User: How can a nanobody cover a surface where hydrophobic side chains lie among charges and backbone groups that need polar partners? The target is cytidine deaminase from Methanospirillum lacunae.

Target: MPDQVSIEAQNNSYCPYSHFKVGAALLTANGAVFTGANVENVIYGSSVTAAEVAVYKAVSEGEQTFSAIAVMSSGGDFAYPCGSDRQKISEFGLDTRVVVSNGSEMKVTTIRDLLPNSFGPTDLA

Starting nanobody: QVQLVESGGGLVRPGGSLRLSCAASGSTSGLFLMGWYRQAPGKQRELVARIFIDGVPEYADSVKGRFTISRDNAKNAVYLQMNSLKPEDTAVYYCNAFGVGRRYYIYWGQGTQVTVSS

Backbone model:
């Protein structure tokens, strides 16, 4: 048994264009952890985010219930999941926690809070 | 850089209770999640209970209603109150913590034996 394990998903990023390394760790309800790192493409629409990688790994292994996703960057800014990633994570529940860190601070929220309760426009209807 | 030390294991009769404690030391400010896993001989390690920094707990189905997890963020400690113990709860119980900073980190304790037997 390891006394301590450090999982450094950011070390496996492919980001030659932005130079912005992002790592993700997805915690499932049964205690599993699935990691991801961003993989950029010269055509940015073909890039995948660290969060996408982690979610896709989990789902492809049969894990569809999530407790939290942590997203980390070394750039001093918080790397919140983008709107597309928020939607992908929300497919599996709005109460999934989102933990973001910029290397010195940690913030905790939920997918519910990060998706604009986009029913806010429906509230206007 | 985080050390986890468990205590409180032991031998107890079926229906009895134990309270496990785990203290974290070192660079503990980023411990988002703390909890307990267990491993019985010949079986895979399984989640028992965990508790987020905001105090919200999660439990394995097999222990719901019998086990209660709590944490003291000021002391960087996590506790597992185990009531109505059954022989199938016999295992080594490992403290676990998930840290988030520039990277994410998973820490494990050395384990404490819990034996439920007549």
């Amino acid at each position: 048994m390891p006394d301590q394990v450090s999982i450094e998903a950011q070390n496996n990023s492919y980001c030659p264009y932005s130079h912005f390394k992002v790592g993700a760790a997805l915690l499932t309800a049964n205690g599993a952890v699935f990691t991801g790192a961003n993989v950029e493409n010269v055509i940015y629409g073909s890039s995948v985010t660290a969060a996408e990688v982690a979610v896709y790994k989990a789902v492809s292994e049969g894990e569809q219930t999530f407790s939290a996703i942590a997203v980390m960057s070394s750039g001093g800014d918080f790397a919140y999941p983008c709107g597309s990633d928020r939607q992908k994570i929300s497919e599996f529940g709005l109460d999934t926690r989102v933990v973001v860190s910029n290397g010195s601070e940690m913030k905790v929220t939920t997918i519910r809070d990060l998706l604009p309760n986009s029913f806010g426009p429906t509230d206007l209807a | 850089q985080v050390q986890l030390v468990e205590s409180g294991g032991g031998l107890v009769r079926p229906g009895g209770s134990l309270r496990l404690s785990c203290a974290a030391s070192g660079s503990t400010s980023g411990l988002f999640l703390m909890g307990w896993y267990r491993q019985a001989p010949g079986k895979q390690r399984e989640l028992v209970a965990r508790i987020f920094i905001d105090g919200v707990p999660e439990y394995a189905d097999s222990v719901k209603g019998r086990f209660t997890i709590s944490r003291d963020n000021a002391k960087n400690a996590v506790y597992l109150q185990m009531n109505s113990l059954k022989p199938e709860d016999t295992a080594v119980y490992y403290c676990n913590a998930f840290g988030v900073g520039r990277r994410y980190y998973i820490y494990w304790g050395q384990g404490t034996q819990v034996t439920v037997s007549s």

Reply: It must bury the greasy parts while replacing the hydrogen bonds that polar groups make with water. All structures and outcomes here are computed predictions, untested by experiment. Numbering is sequential along each chain, not an antibody scheme. Each binder mutant is compared with the parent, the best design so far.

User: Binder I53 grazes target M106 and V108, D54 forms a salt bridge with target R97, and the G101 and R102 backbones hydrogen-bond to target S101 and Q10. Which way does binding move with I53->L, D54->H, G101->E and R102->S?

Reply: Sharply downward, in the prediction. No reliable complex emerges, and no single replacement can be blamed.

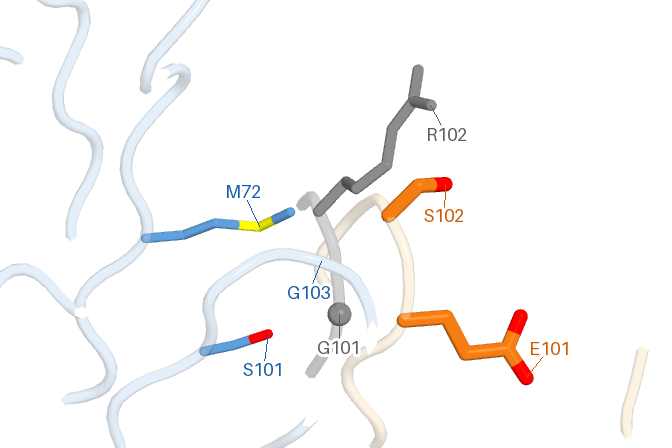
R102->S and G101->E near target M72, S101 and G103, with old side chains gray, new ones orange and target residues blue. Each close-up shows one of several predicted models, with close polar atoms joined by dashes; the text counts only contacts that most of the models share.

User: Does D54->R alone, at the salt bridge to target R97, improve complementarity?

Reply: No, predicted binding is far worse, with no dependable placement. Two arginines probably repel where opposite charges paired.

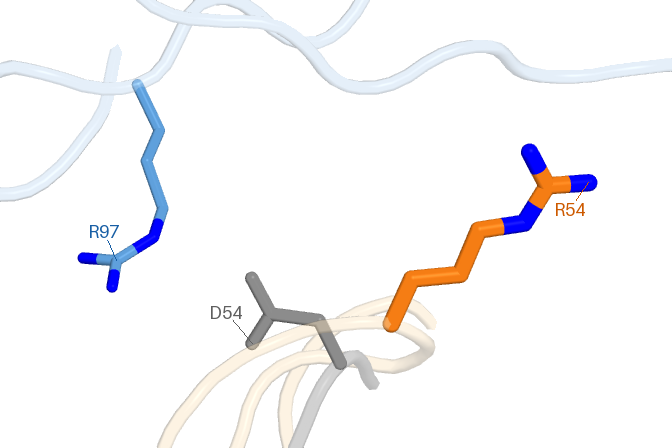
D54->R beside target R97.

User: R103 rests against target E8, and Y105 against target S6. What do R103->G and Y105->L do to the interaction?

Reply: Nothing notable; the modelled interaction holds and the parent stays. L105 still meets target S6, while G103 only brushes target I7, E8 and M72, suggesting that neither original side chain is essential.

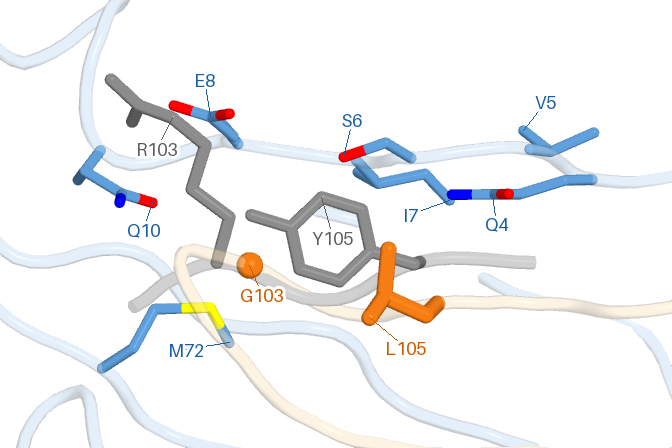
R103->G and Y105->L near target S6, I7 and E8.

User: I53 skims target M106 and V108, and Y107 skims target Q4 and V5. Does binding shift with I53->N and Y107->H?

Reply: No real shift is predicted, so neither is kept. N53 remains peripheral, and H107 hydrogen-bonds to target Q4, perhaps merely replacing a bond to water.

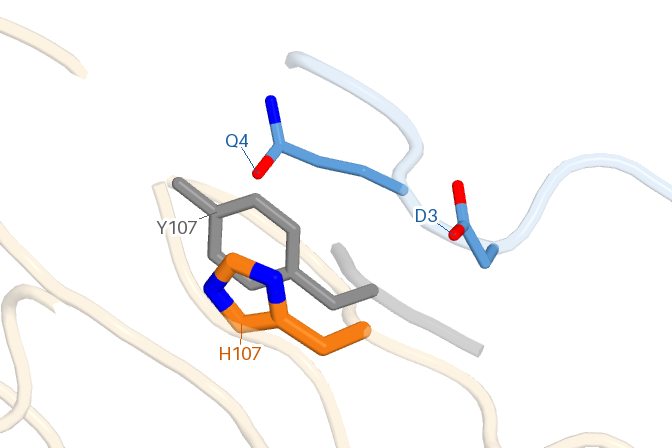
Y107->H beside target D3 and Q4.

User: F52 lies against target S67, A68 and R97, and Y105 against target S6. Do F52->Y and Y105->S improve the fit?

Reply: Yes, predicted binding improves, and this mutant becomes the parent. Y52 hydrogen-bonds to target S67 and still touches target R97, while S105 hydrogen-bonds to target S6. Either replacement could be responsible.

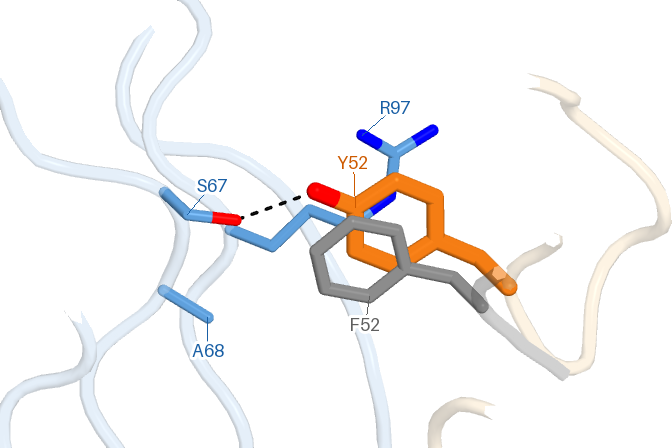
F52->Y among target S67, A68 and R97.

User: Y104 nestles among target V5, I7, A25, V33, T35 and M72, pairing backbones with that I7. What does Y104->S do?

Reply: It greatly loosens the predicted interaction, leaving no trustworthy arrangement. Serine is probably too small and polar to cover this hydrophobic patch.

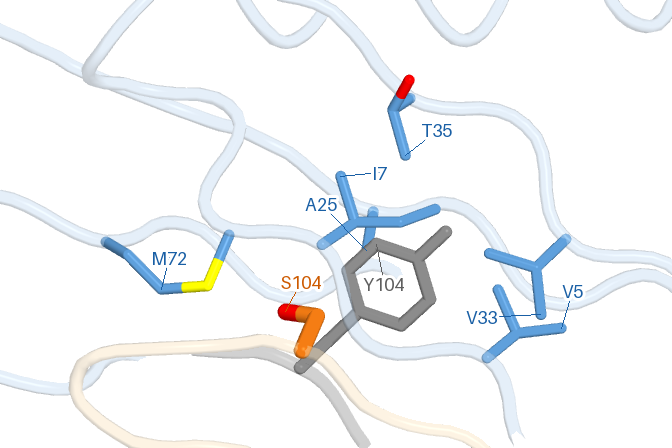
Y104->S among target V5, I7, A25, V33, T35 and M72.

User: V100 contacts target A70, M72 and V99; R102 bonds to target E8, Q10 and S74; I106 pairs backbones with target V5; Y107 grazes target Q4. Where do V100->K, R102->N, I106->W and Y107->S take binding?

Reply: Far downward, as computed, with no convincing complex. Lysine in a greasy site and a lost salt bridge are plausible causes, but neither is isolated.

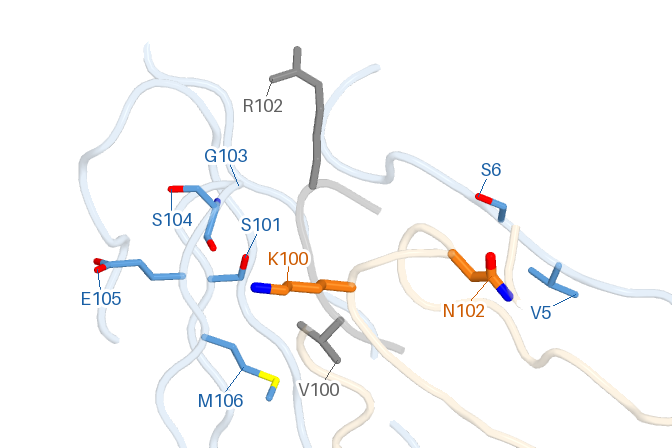
V100->K and R102->N, laid onto the parent's pose, near target S101, G103 and M106.

User: R102 forms a salt bridge with target E8 and hydrogen-bonds to target S74 and, through its backbone, target Q10. Does R102->Y alone improve complementarity?

Reply: No, expected binding is much worse, and the binder's position is uncertain. Tyrosine presumably cannot replace the charge pairing.

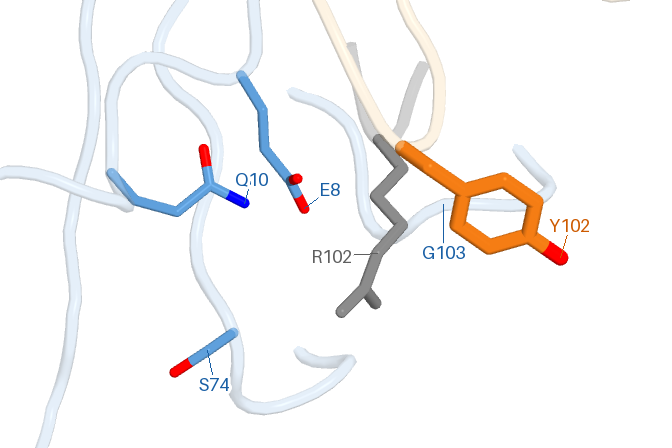
R102->Y near target E8, Q10 and S74.

User: R50 only brushes target T28, A29 and S67 in this parent. How does R50->F affect the interaction?

Reply: It loosens it severely in the prediction, with no reliable placement. Arginine's faint contacts do not explain so large a loss.

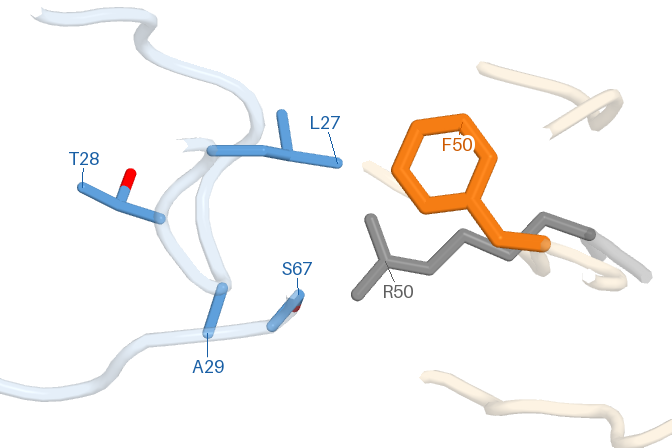
R50->F near target L27, T28, A29 and S67.

User: S105 hydrogen-bonds to target S6. Which direction does binding take with S105->M?

Reply: Predicted binding falls steeply, and no credible complex forms. Losing the hydroxyl may matter.

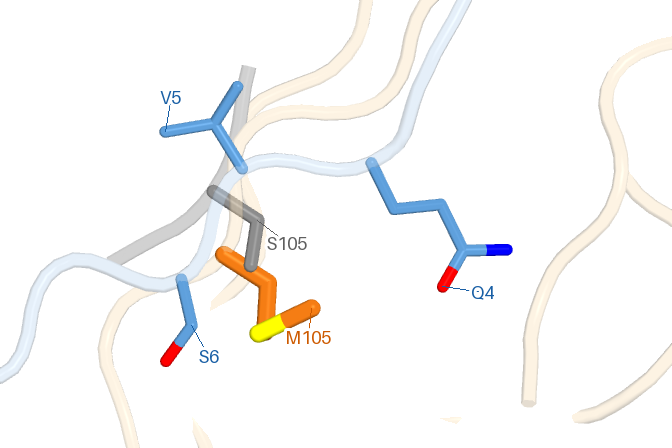
S105->M beside target Q4, V5 and S6.

User: Does S105->F, at that same contact with target S6, improve the fit?

Reply: No, modelled binding is far worse. F105 touches target S6 without the hydrogen bond, and R102 loses its bond to target S74. The loop may prefer a hydroxyl here, though leucine's tolerance in an earlier mutant suggests that context matters.

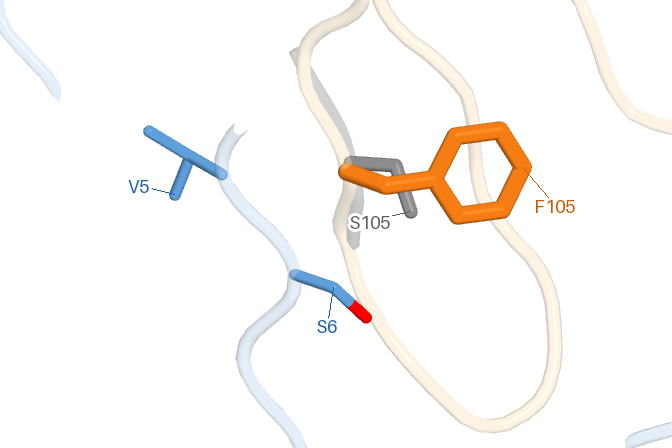
S105->F beside target V5 and S6.

User: What does R50->T do, where arginine lightly meets target T28, A29 and S67?

Reply: It greatly weakens the computed interaction and leaves the placement unresolved. Both a small and a large replacement fare badly, so size alone seems an unlikely cause.

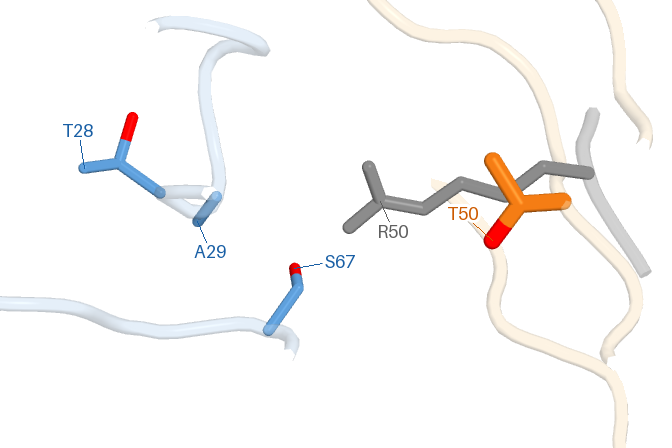
R50->T near target T28, A29 and S67.

User: R103 hydrogen-bonds to the backbone of target S6 and leans on target I7 and E8. Which way does R103->G alone move binding?

Reply: Upward: predicted binding improves, giving a new parent. G103 scarcely reaches target I7, E8 and M72, so contacts do not explain the gain. Glycine may let the loop bend more comfortably.

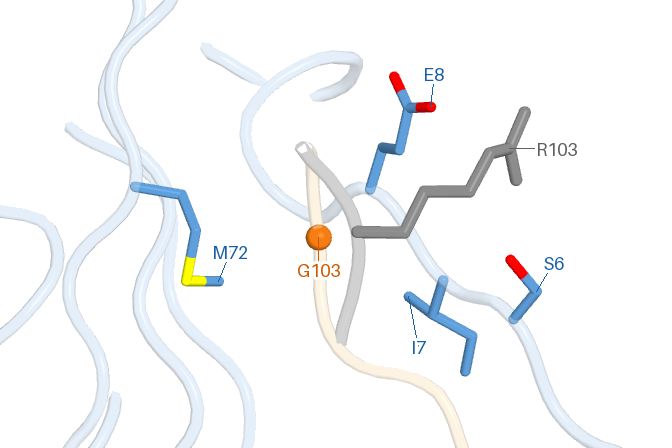
R103->G near target S6, I7, E8 and M72.

User: Y52 hydrogen-bonds to target S67 and touches target R97, while S105 bonds to target S6. Do Y52->F and S105->T improve complementarity?

Reply: No, predicted binding worsens, and the parent stands. F52 keeps both neighbours but loses the hydrogen bond, whereas T105 keeps its bond and also reaches target Q4. The missing bond or reduced packing by binder R102 and Y104 might contribute.

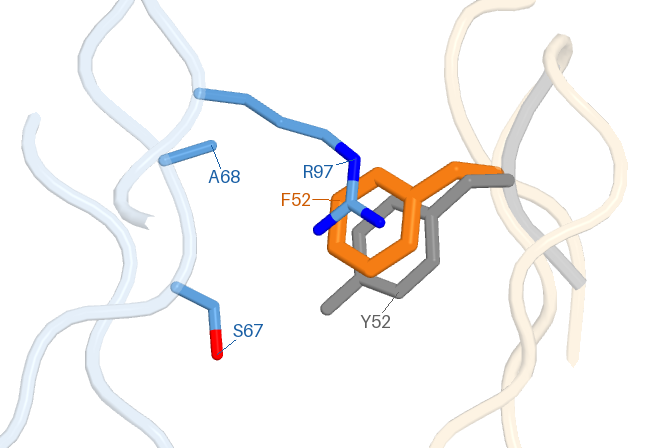
Y52->F among target S67, A68 and R97.

User: L33 grazes target L27, and Y104 covers target V5, I7, A25, V33 and T35. What do L33->V and Y104->F do?

Reply: They loosen the modelled interaction and are not kept. Binder V33 remains marginal. F104 retains the backbone bond to target I7 but lies against target A25, V33, A70 and M72. That altered packing may be the cost, though the replacements are not separated.

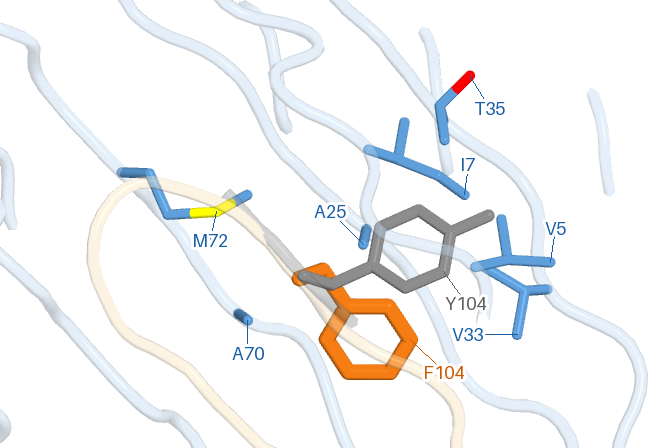
Y104->F among target I7, A25, V33, A70 and M72.

User: L33 and F98 skim target L27 and V33 respectively, while Y52 and S105 bond to target S67 and S6. Where does binding go with L33->V, Y52->F, F98->Q and S105->T?

Reply: Upward in the prediction, and all four carry forward. Binder V33 and Q98 hardly touch the target, F52 meets target S67 and R97, and T105 bonds to target S6. Framework Y37 gains a hydrogen bond to the backbone of target G31, and L47 settles against target N30 and G31. The combination may reseat the binder; F98->Q is the only newcomer, but is not isolated.

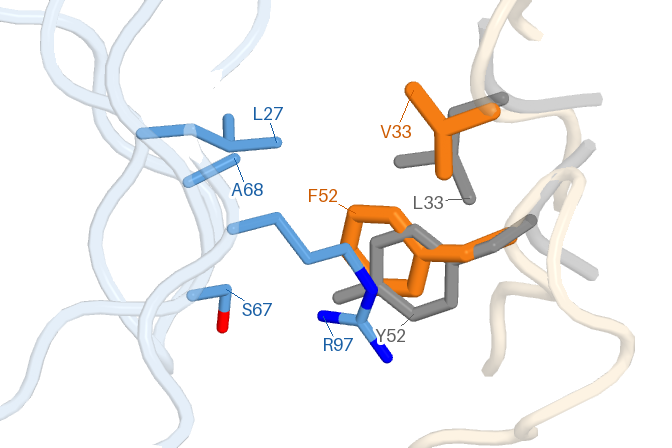
Y52->F and L33->V near target L27, S67, A68 and R97.

User: R50 now hydrogen-bonds to target S67 and the backbone of target T28. Does R50->N improve the fit?

Reply: Yes, expected binding improves, making this the parent. N50 merely brushes target L27, while binder F32 gains contact with target A68. The contacts do not explain why asparagine helps where threonine and phenylalanine hurt, though the changed parent may matter.

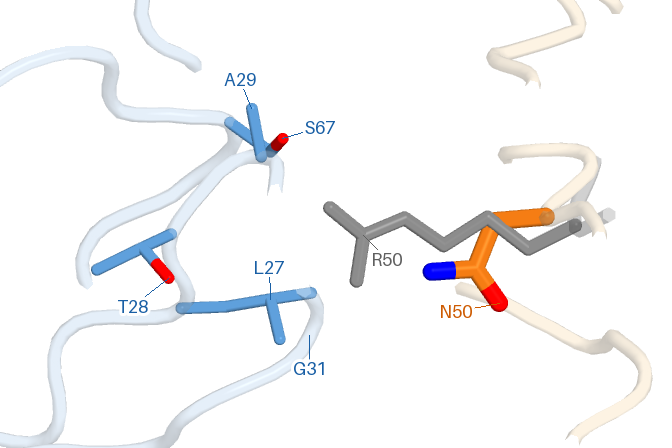
R50->N near target L27, T28 and S67.

User: Y107 rests against target Q4. What does Y107->K do to the interaction?

Reply: Nothing notable is predicted, so tyrosine stays. K107 forms a salt bridge with target D3, perhaps offset by the loss of hydrogen bonds from T105 to target S6 and from Q110 to target D3.

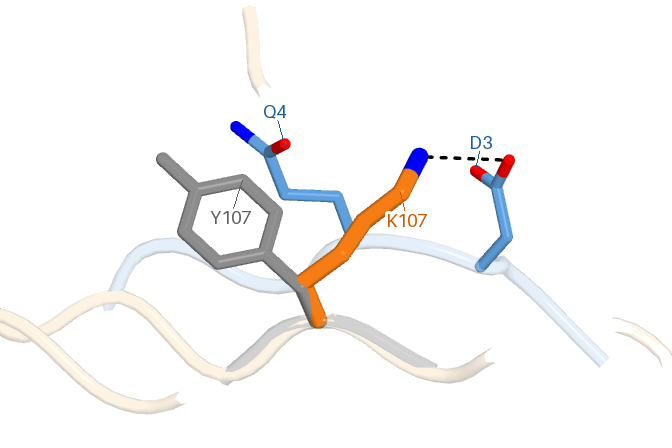
Y107->K beside target D3 and Q4.

User: Which design is best overall?

Reply: The one carrying L33->V, R50->N, F98->Q, R103->G and Y105->T, with position 52 back to phenylalanine. Its interface is confidently modelled, and its predicted binding is far better than the start's.

Final nanobody: QVQLVESGGGLVRPGGSLRLSCAASGSTSGLFVMGWYRQAPGKQRELVANIFIDGVPEYADSVKGRFTISRDNAKNAVYLQMNSLKPEDTAVYYCNAQGVGRGYTIYWGQGTQVTVSS

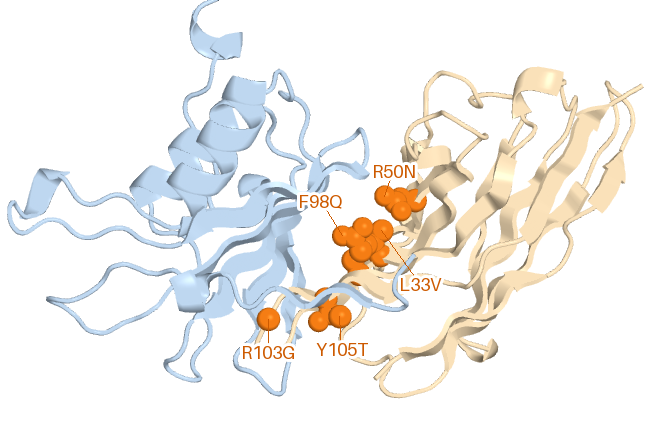
The final complex, with the target pale blue, the binder pale orange and side chains that differ from the start as orange spheres.

User: What does this target want from a binder?

Reply: The predictions favor backbone pairing along the target's N-terminal stretch, from binder Y104, I106 and W108 to target I7, V5 and D3. They favor hydrophobic cover beside it: Y104 over target A25, V33, A70 and M72, with binder V100 and F32 around target V99. Charges should match, with acidic D54 facing target R97 and basic R102 facing target E8.

On the binder, they also favor an aromatic ring at 52, glycine at 103, a small hydroxyl-bearing residue at 105 and, in the final setting, asparagine at 50. They disfavor arginine at 54, tyrosine at 102, serine at 104, methionine or phenylalanine at 105, and phenylalanine or threonine at 50. New polar contacts at 107 bring no predicted net gain.